Interviewer: A lone phenylalanine sits among several arginines at this site on YybR, an uncharacterized HTH-type transcriptional regulator from Bacillus subtilis.

The target sequence is: MSEKKNIYPNKEGCPVEFTLDVIGGKWKGILFYHMIDGKKRFNEFRRICPSITQRMLTLQLRELEADGIVHREVYHQVPPKVEYSLTEFGRTLEPIVLQMKEWGESNRDVLESYRSNGLVKDQQK

The starting minibinder is: SIEEIYRRAAEGEDPAAVAAELRREAPPDMRAVAEVFIVIIRGGDGAALERVGERFSREDLERLEDYLENMDVSGDDSLAYVYENASEILRR

Backbone model:
């Protein structure tokens, strides 16, 4: 693409925003994390994340697949078997997701302390 | 039921025989749902499902959506496959 003297490509936007578009939200990071140690089937995710609905899980996996982060392998047998795994490109996000996990483990008590001292939002457990 | 008949293919019964029974036994208002199961039993992929879904009426699509919303695939990977791939028809 012929380019003038722009500091950034005209795709613009914060690079952090781009990353969040790929792995952000409640579920994508969680699903990614649980594929780091290997492939998973649809119902394995349902057991790991019992609160995710079938509709939401399907959507999240498809978006991760469309972005090239997850590979969906179909074994054509009767009945078909399907497994989800991280692609080579997807694994480039692994350090980020592991840092999310590490921060969560290290700072749960600190965050809970702030929330106990602040205005409590009704969370319905 | 459609799922009981479908499971017989998962348990090793001849796919062609199961598909024929699905077509025979499906209630008239559930024929689109049965066709989705039949495509899958015969080894159809996402493209085959899209082609079948392109021929569904609005009423067929609504029936399929209601069916999928009430379908519980917990503990049954063969039904999970049906759910995942049939949901693609509805994304259109």
């Amino acid at each position: 693409m012929s380019e003038k003297k722009n500091i950034y490509p005209n795709k613009e936007g914060c690079p952090v925003e781009f990353t969040l578009d790929v792995i952000g939200g409640k579920w994508k990071g969680i699903l990614f994390y649980h594929m780091i140690d290997g492939k998973k089937r649809f119902n394995e995710f349902r057991r790991i994340c019992p609160s995710i609905t079938q509709r939401m899980l399907t959507l999240q996996l498809r978006e991760l697949e469309a972005d090239g982060i997850v590979h969906r392998e179909v074994y054509h047998q009767v009945p078909p078997k399907v497994e989800y795994s991280l692609t080579e490109f997807g694994r480039t996000l692994e350090p980020i997701v592991l840092q999310m996990k590490e921060w969560g483990e290290s700072n749960r008590d600190v965050l809970e302390s702030y929330r106990s001292n602040g205005l409590v939002k009704d969370q319905q457990k | 039921s459609i799922e009981e008949i479908y499971r017989r293919a998962a348990e090793g019964e001849d796919p062609a025989a199961v598909a024929a029974e699905l077509r025979r036994e499906a209630p008239p208002d559930m024929r689109a749902v049965a066709e989705v199961f039949i495509v899958i039993i015969r080894g159809g992929d996402g493209a085959a499902l899209e082609r079948v879904g392109e021929r569904f009426s609005r009423e067929d699509l609504e029936r399929l959506e209601d069916y999928l919303e009430n379908m519980d695939v917990s503990g049954d990977d063969s039904l999970a496959y049906v759910y995942e791939n049939a949901s693609e028809i509805l994304r259109r």

What is the evidence for each effect?

Designer: Every structure and outcome comes from computational prediction, with nothing measured in a lab.

Interviewer: What do I40Y, V73Q and R91Q do to the starting binder?

Designer: They are predicted to destabilize the complex. Originally, binder Ile40 in helix 3 rests on target Pro80, loop residue Val73 on target Phe42 and Gln54, and Arg91 in helix 6 on target Arg62. The mutant cannot be placed reliably, so its contacts offer no explanation.

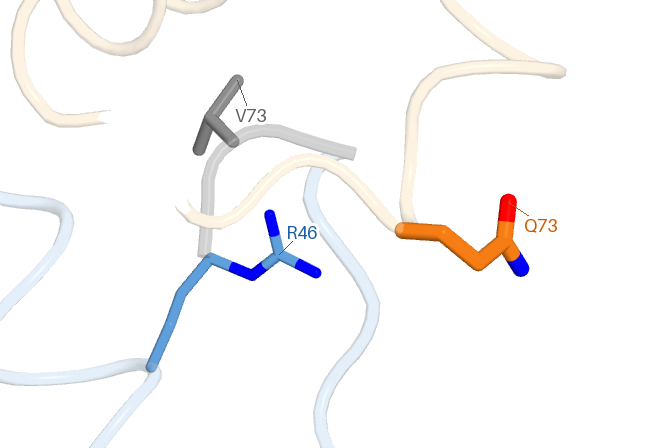
V73Q near target Arg46, with the old binder laid onto the new pose, the old side chain gray, the new orange and the target blue. Each close-up shows one of several predicted models, with close polar atoms joined by dashes; the text goes by what most predictions agree on, which may be fewer bonds.

Interviewer: What about V73E with Y83V?

Designer: The predicted effect is negative. Binder Tyr83, in helix 6, lies against target Gln54 and hydrogen-bonds to the backbone of target Arg55. Valine's side chain cannot make that bond, and glutamate may suit target Phe42 poorly, though the new pose is uncertain.

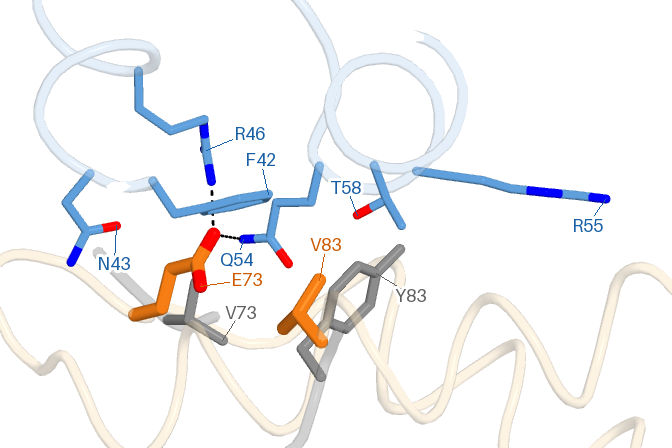
V73E and Y83V with target Phe42, Gln54 and Arg55.

Interviewer: And V73I with N85E?

Designer: This pair is predicted to stabilize the complex and becomes the current lead. Binder Ile73 keeps valine's packing and its backbone hydrogen bonds to target Asn43 and Gln54. In helix 6, binder Asn85 only grazes target Arg72, whereas Glu85 forms a salt bridge with it, a plausible source of the gain.

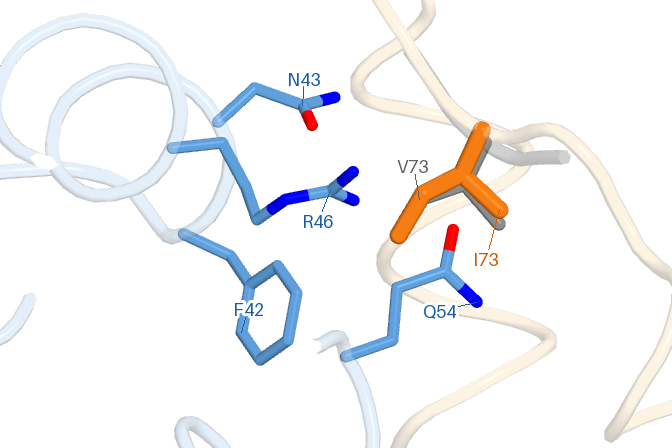
V73I with target Phe42, Asn43, Arg46 and Gln54.

Interviewer: How do L68Q and E88A fare on that lead?

Designer: They are predicted to destabilize the complex, leaving its arrangement unclear. Binder Leu68 in helix 5 has only a glancing contact with target Gln54, while Glu88 in helix 6 makes a salt bridge to target Arg62 that alanine cannot replace.

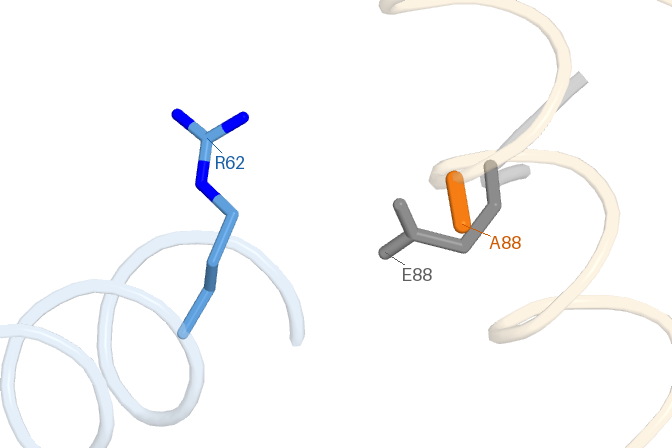
E88A beside target Arg62.

Interviewer: What does Y83H do alone?

Designer: Its predicted effect is strongly negative. No dependable pose emerges, but the shorter histidine probably cannot both cover target Gln54 and reach the backbone of target Arg55.

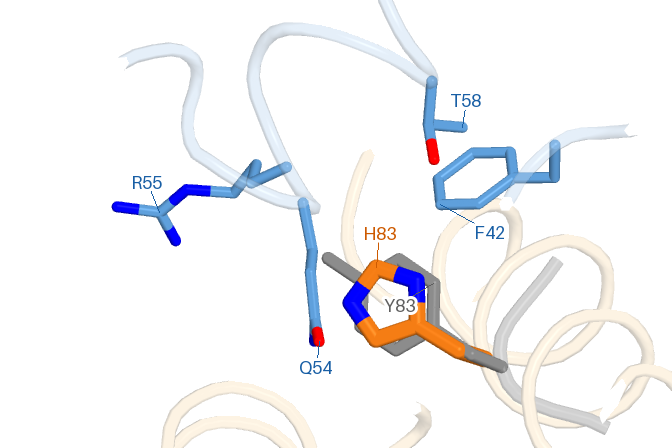
Y83H with target Gln54, Arg55 and Thr58.

Interviewer: How about A10K, Y81F and E84D?

Designer: A large destabilization is predicted. In the lead, binder Ala10 in helix 1 meets target Pro79. From helix 6, Tyr81 covers target Pro80 and Val82, while Glu84 touches target Phe42, pairs with target Arg72 and hydrogen-bonds to target Tyr84. Added bulk, a missing hydroxyl or a shorter acid could each matter, and the pose is too uncertain to tell.

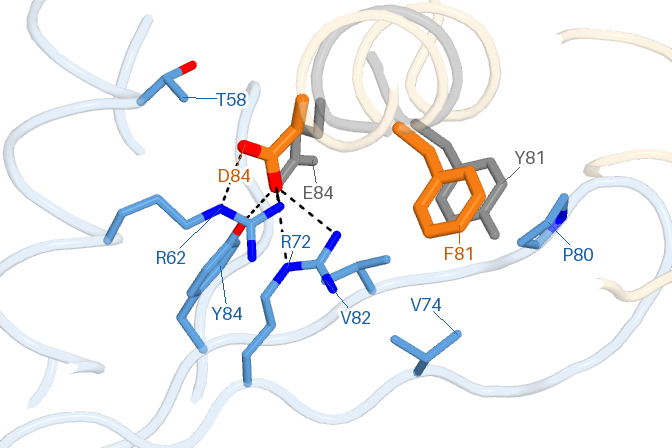
E84D and Y81F with target Arg72, Pro80, Val82 and Tyr84.

Interviewer: What happens with A9Y, E69A and I89L?

Designer: The predicted effect is positive, and all three carry forward. In helix 1, binder Ala9 hardly reaches target Val78, but Tyr9 lies against it, and binder Tyr81 gains contact with target Val74. Ala69 in helix 5 gives up a salt bridge to target Arg55, and position 89 in helix 6 makes no lasting contact either way. Extra nonpolar contact may explain the gain, though no mutation is isolated.

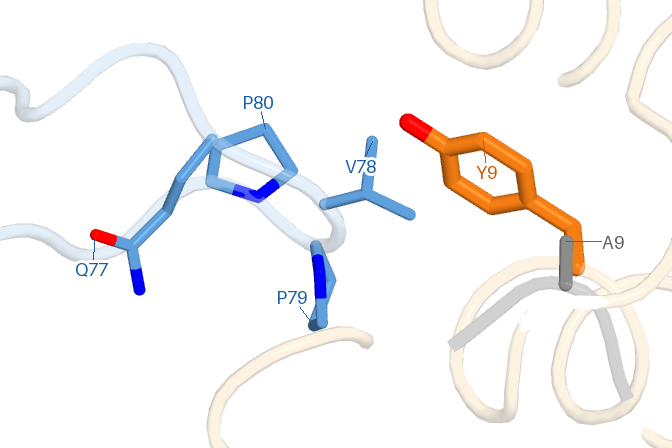
A9Y with target Gln77, Val78, Pro79 and Pro80.

Interviewer: And the reversion I73V?

Designer: It is predicted to stabilize the complex and joins the current lead. Position 73 keeps the same contacts, while neighbouring binder Ser74 gains a hydrogen bond to target Arg46. Perhaps the smaller valine lets the loop settle. This also suggests that N85E drives the earlier paired gain.

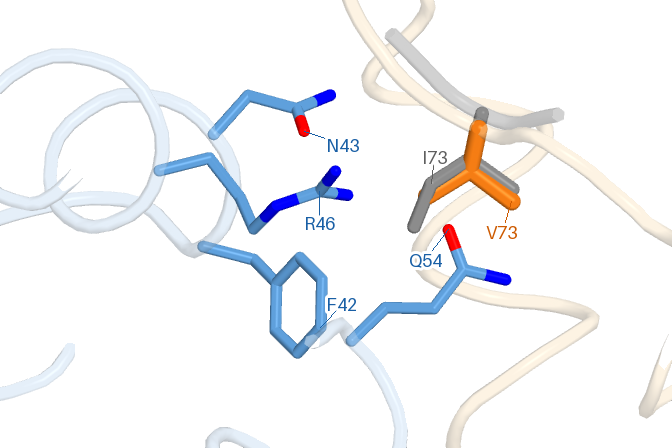
I73V with target Phe42, Asn43, Arg46 and Gln54.

Interviewer: What does R91S change?

Designer: The predicted effect is neutral, so the lead keeps Arg91. Both side chains merely brush target Arg62, which may be why removing the like charge matters little. Binder Asp76 gains a backbone hydrogen bond to target Asn43, while binder Asp77 loses packing against target Arg41.

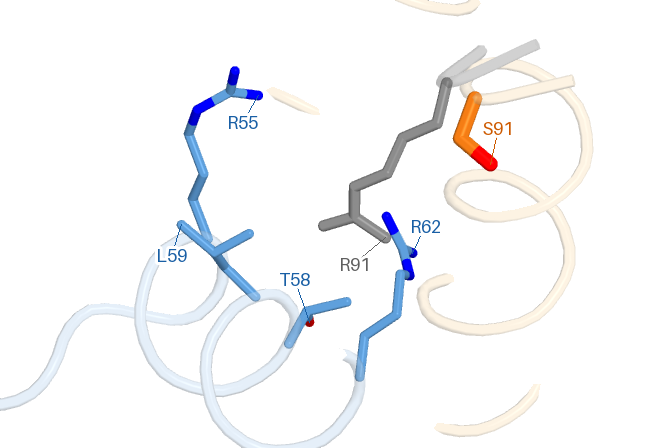
R91S with target Arg55, Thr58, Leu59 and Arg62.

Interviewer: What of V73N, Y83L and E85Y?

Designer: They are predicted to destabilize the complex greatly. There is no trustworthy pose, but the mutant makes a partner of target Phe42 polar, removes the hydroxyl available to target Arg55 and drops the charge facing target Arg72.

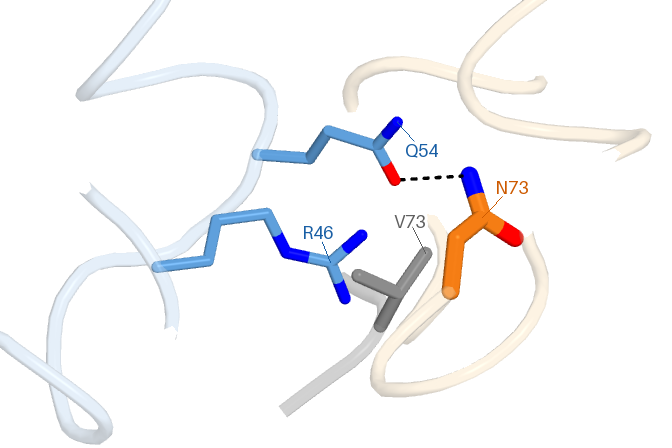
V73N near target Arg46 and Gln54, with the old binder laid onto the new pose.

Interviewer: And Y67L, V73I and Y83M?

Designer: The predicted effect is strongly negative. Binder position 67, in helix 5, has no steady target partner before or after. Met83 contacts target Gln54 and Arg55 without tyrosine's hydrogen bond, and Ile73 loses the backbone bond to target Asn43. Binder Tyr9, Ala10 and Ser74 also lose contacts, while binder Glu65 pairs with target Arg55, suggesting that the whole binder shifts.

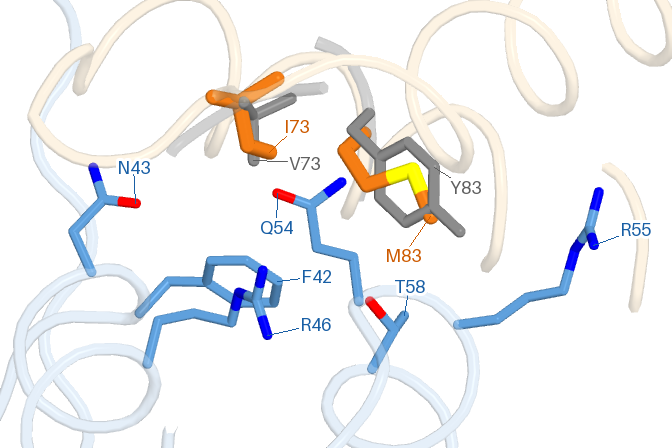
V73I and Y83M with target Phe42, Asn43, Gln54 and Arg55.

Interviewer: How do S74Q, D77S and E84L fare?

Designer: They are predicted to destabilize the complex severely. Binder Gln74 keeps the bond to target Arg46. In helix 6, however, Ser77 lacks aspartate's salt bridge to target Arg41 and hydrogen bond to target Asn43. Leu84 touches target Phe42 and Val82 but forfeits the bonds to target Arg72 and Tyr84. Nonpolar contact seems a poor substitute.

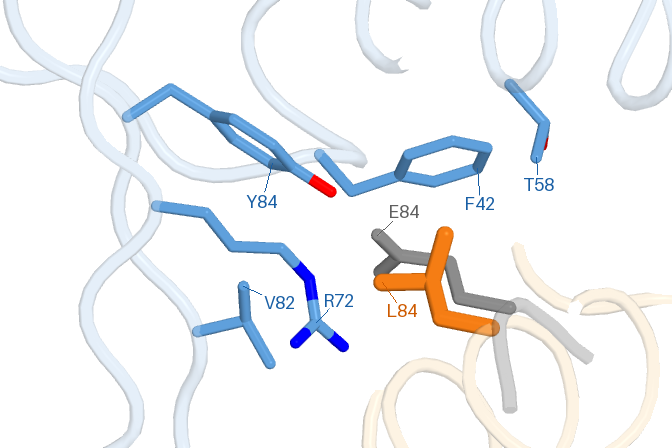
E84L with target Phe42, Arg72, Val82 and Tyr84.

Interviewer: What about S74H with Y81L?

Designer: A large negative effect is predicted, with the binder's placement unresolved. Leucine may cover target Val74, Pro80 and Val82 less well than a flat ring, and histidine may disturb the loop's bond to target Arg46.

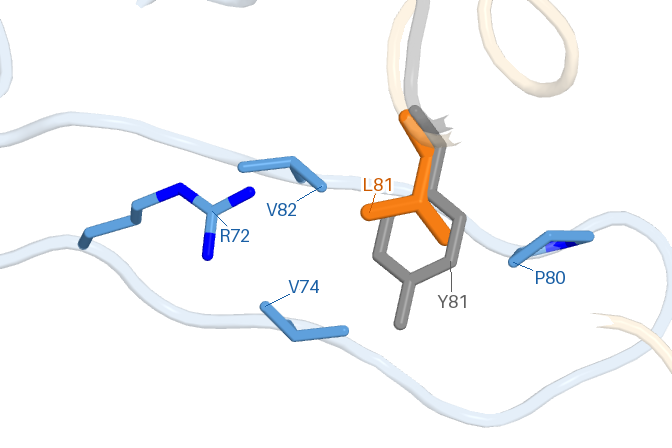
Y81L with target Val74, Pro80 and Val82.

Interviewer: And D77L by itself?

Designer: It is predicted to destabilize the complex sharply. Leucine still lies against target Arg41 and Asn43, but makes neither the salt bridge nor the hydrogen bond. Links to target Arg46 and Arg62 also disappear, despite new contacts from binder Ser74 and Tyr83. This position appears to need aspartate's polar chemistry.

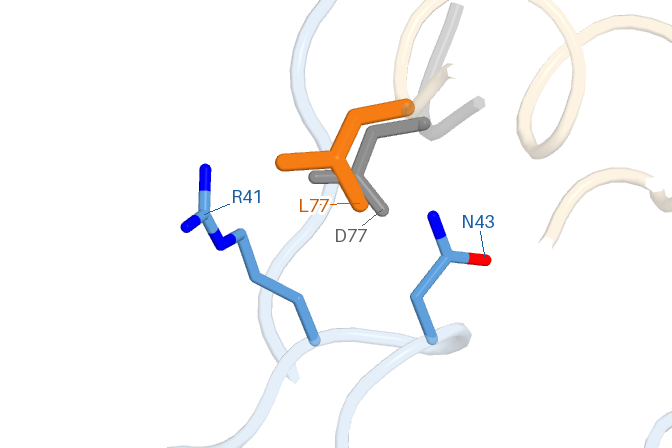
D77L with target Arg41 and Asn43.

Interviewer: What do S74N and E84I do?

Designer: Their predicted effect is negative. Binder Asn74 loses serine's hydrogen bond to target Arg46, although binder Asp72 now pairs with that arginine. Ile84 stays against target Phe42 and gains a backbone bond to target Arg62, which probably fails to offset the lost bonds to target Arg72 and Tyr84.

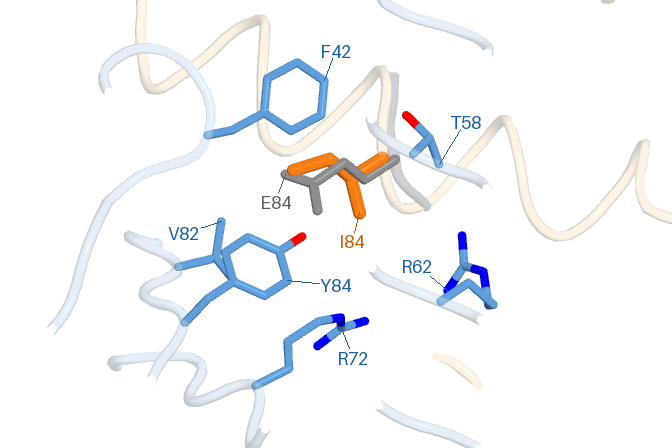
E84I with target Phe42, Arg62, Arg72 and Tyr84.

Interviewer: How about Y81M with R91N?

Designer: Strong destabilization is predicted. Binder Met81 reaches target Pro80 and Val82 but misses target Val74. Asn91 now rests against target Arg62, and binder Glu88 loses its salt bridge there. Either mutation could contribute.

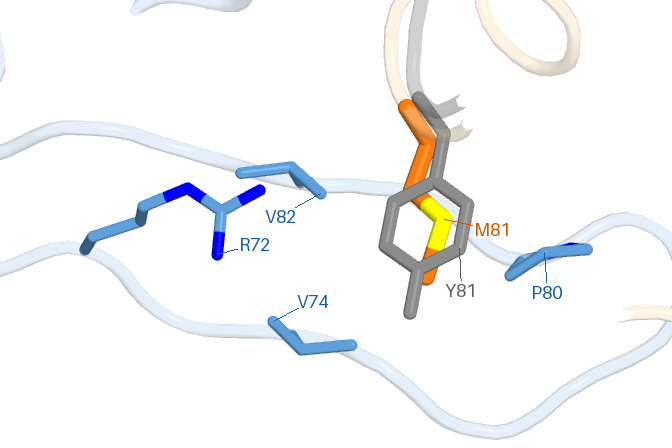
Y81M with target Val74, Pro80 and Val82.

Interviewer: What comes of S74Y, S78M and Y83R?

Designer: Together they are predicted to destabilize the complex greatly. The pose is unreliable, so any explanation is tentative. Bulky side chains replace binder Ser74, which bonds to target Arg46, and Ser78 in helix 6, which rests against target Pro79. Binder Arg83 may also bring a like charge near target Arg55.

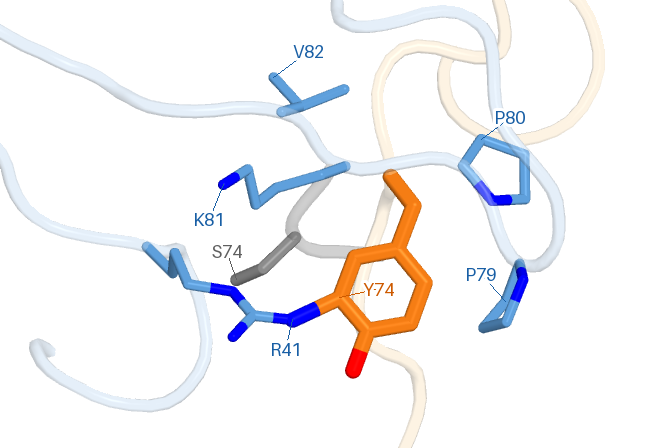
S74Y near target Arg41, Pro79 and Pro80, with the old binder laid onto the new pose.

Interviewer: And Y81F alone?

Designer: The predicted effect is negative. The ring still covers target Val74, Pro80 and Val82. Elsewhere, binder Asp77 loses packing against target Arg41, and binder Asp72 pairs with target Arg46. The hydroxyl seems to matter, but the contacts do not show why.

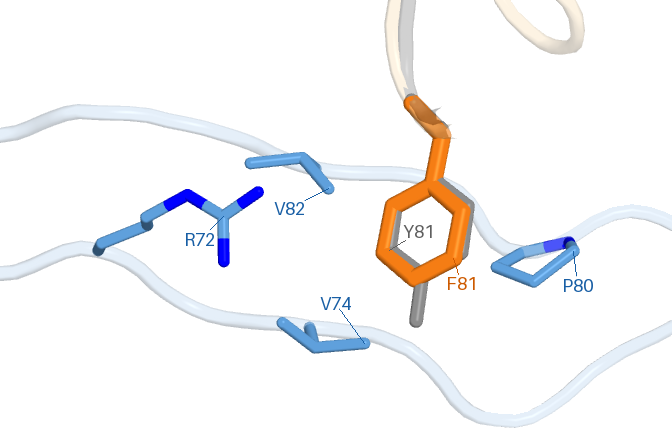
Y81F with target Arg72, Val74, Pro80 and Val82.

Interviewer: Which design comes out best?

Designer: The one carrying A9Y, E69A, N85E and I89L, with Val73 restored. Its predicted complex is far more favorable than the starting one, with moderate confidence in the interface.

Its sequence is: SIEEIYRRYAEGEDPAAVAAELRREAPPDMRAVAEVFIVIIRGGDGAALERVGERFSREDLERLEDYLANMDVSGDDSLAYVYEEASELLRR

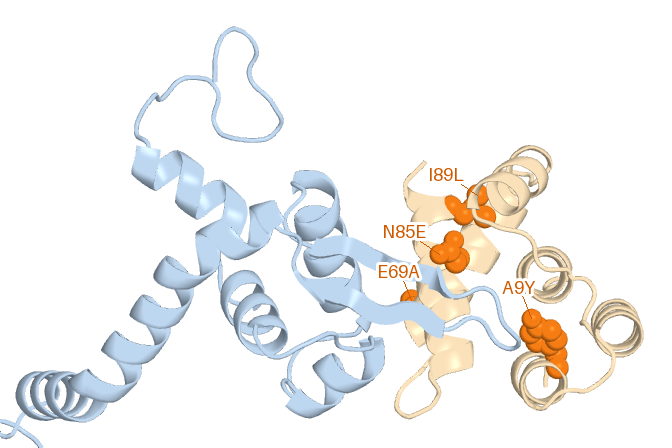
The whole final complex, with the target pale blue, the binder pale orange and side chains that differ from the start as orange spheres.

Interviewer: What does this target want from a binder?

Designer: The predictions favor acids along helix 6 facing the target's arginines: binder Asp77 for target Arg41, Glu84 and Glu85 for target Arg72, and Glu88 for target Arg62. They also favor tyrosine at binder position 81, over target Val74, Pro80 and Val82, at 83, by target Gln54 and Arg55, and possibly at 9, against target Val78. In the binder's loop, they prefer a compact Val73 on target Phe42 and a small Ser74 bonding to target Arg46.

The clearest predicted warnings, from single mutations, are against making Asp77 nonpolar or replacing Tyr81 or Tyr83, even with another ring. Polar residues at 73 and nonpolar ones at 84 also look unfavorable, though that evidence comes only from combined mutations.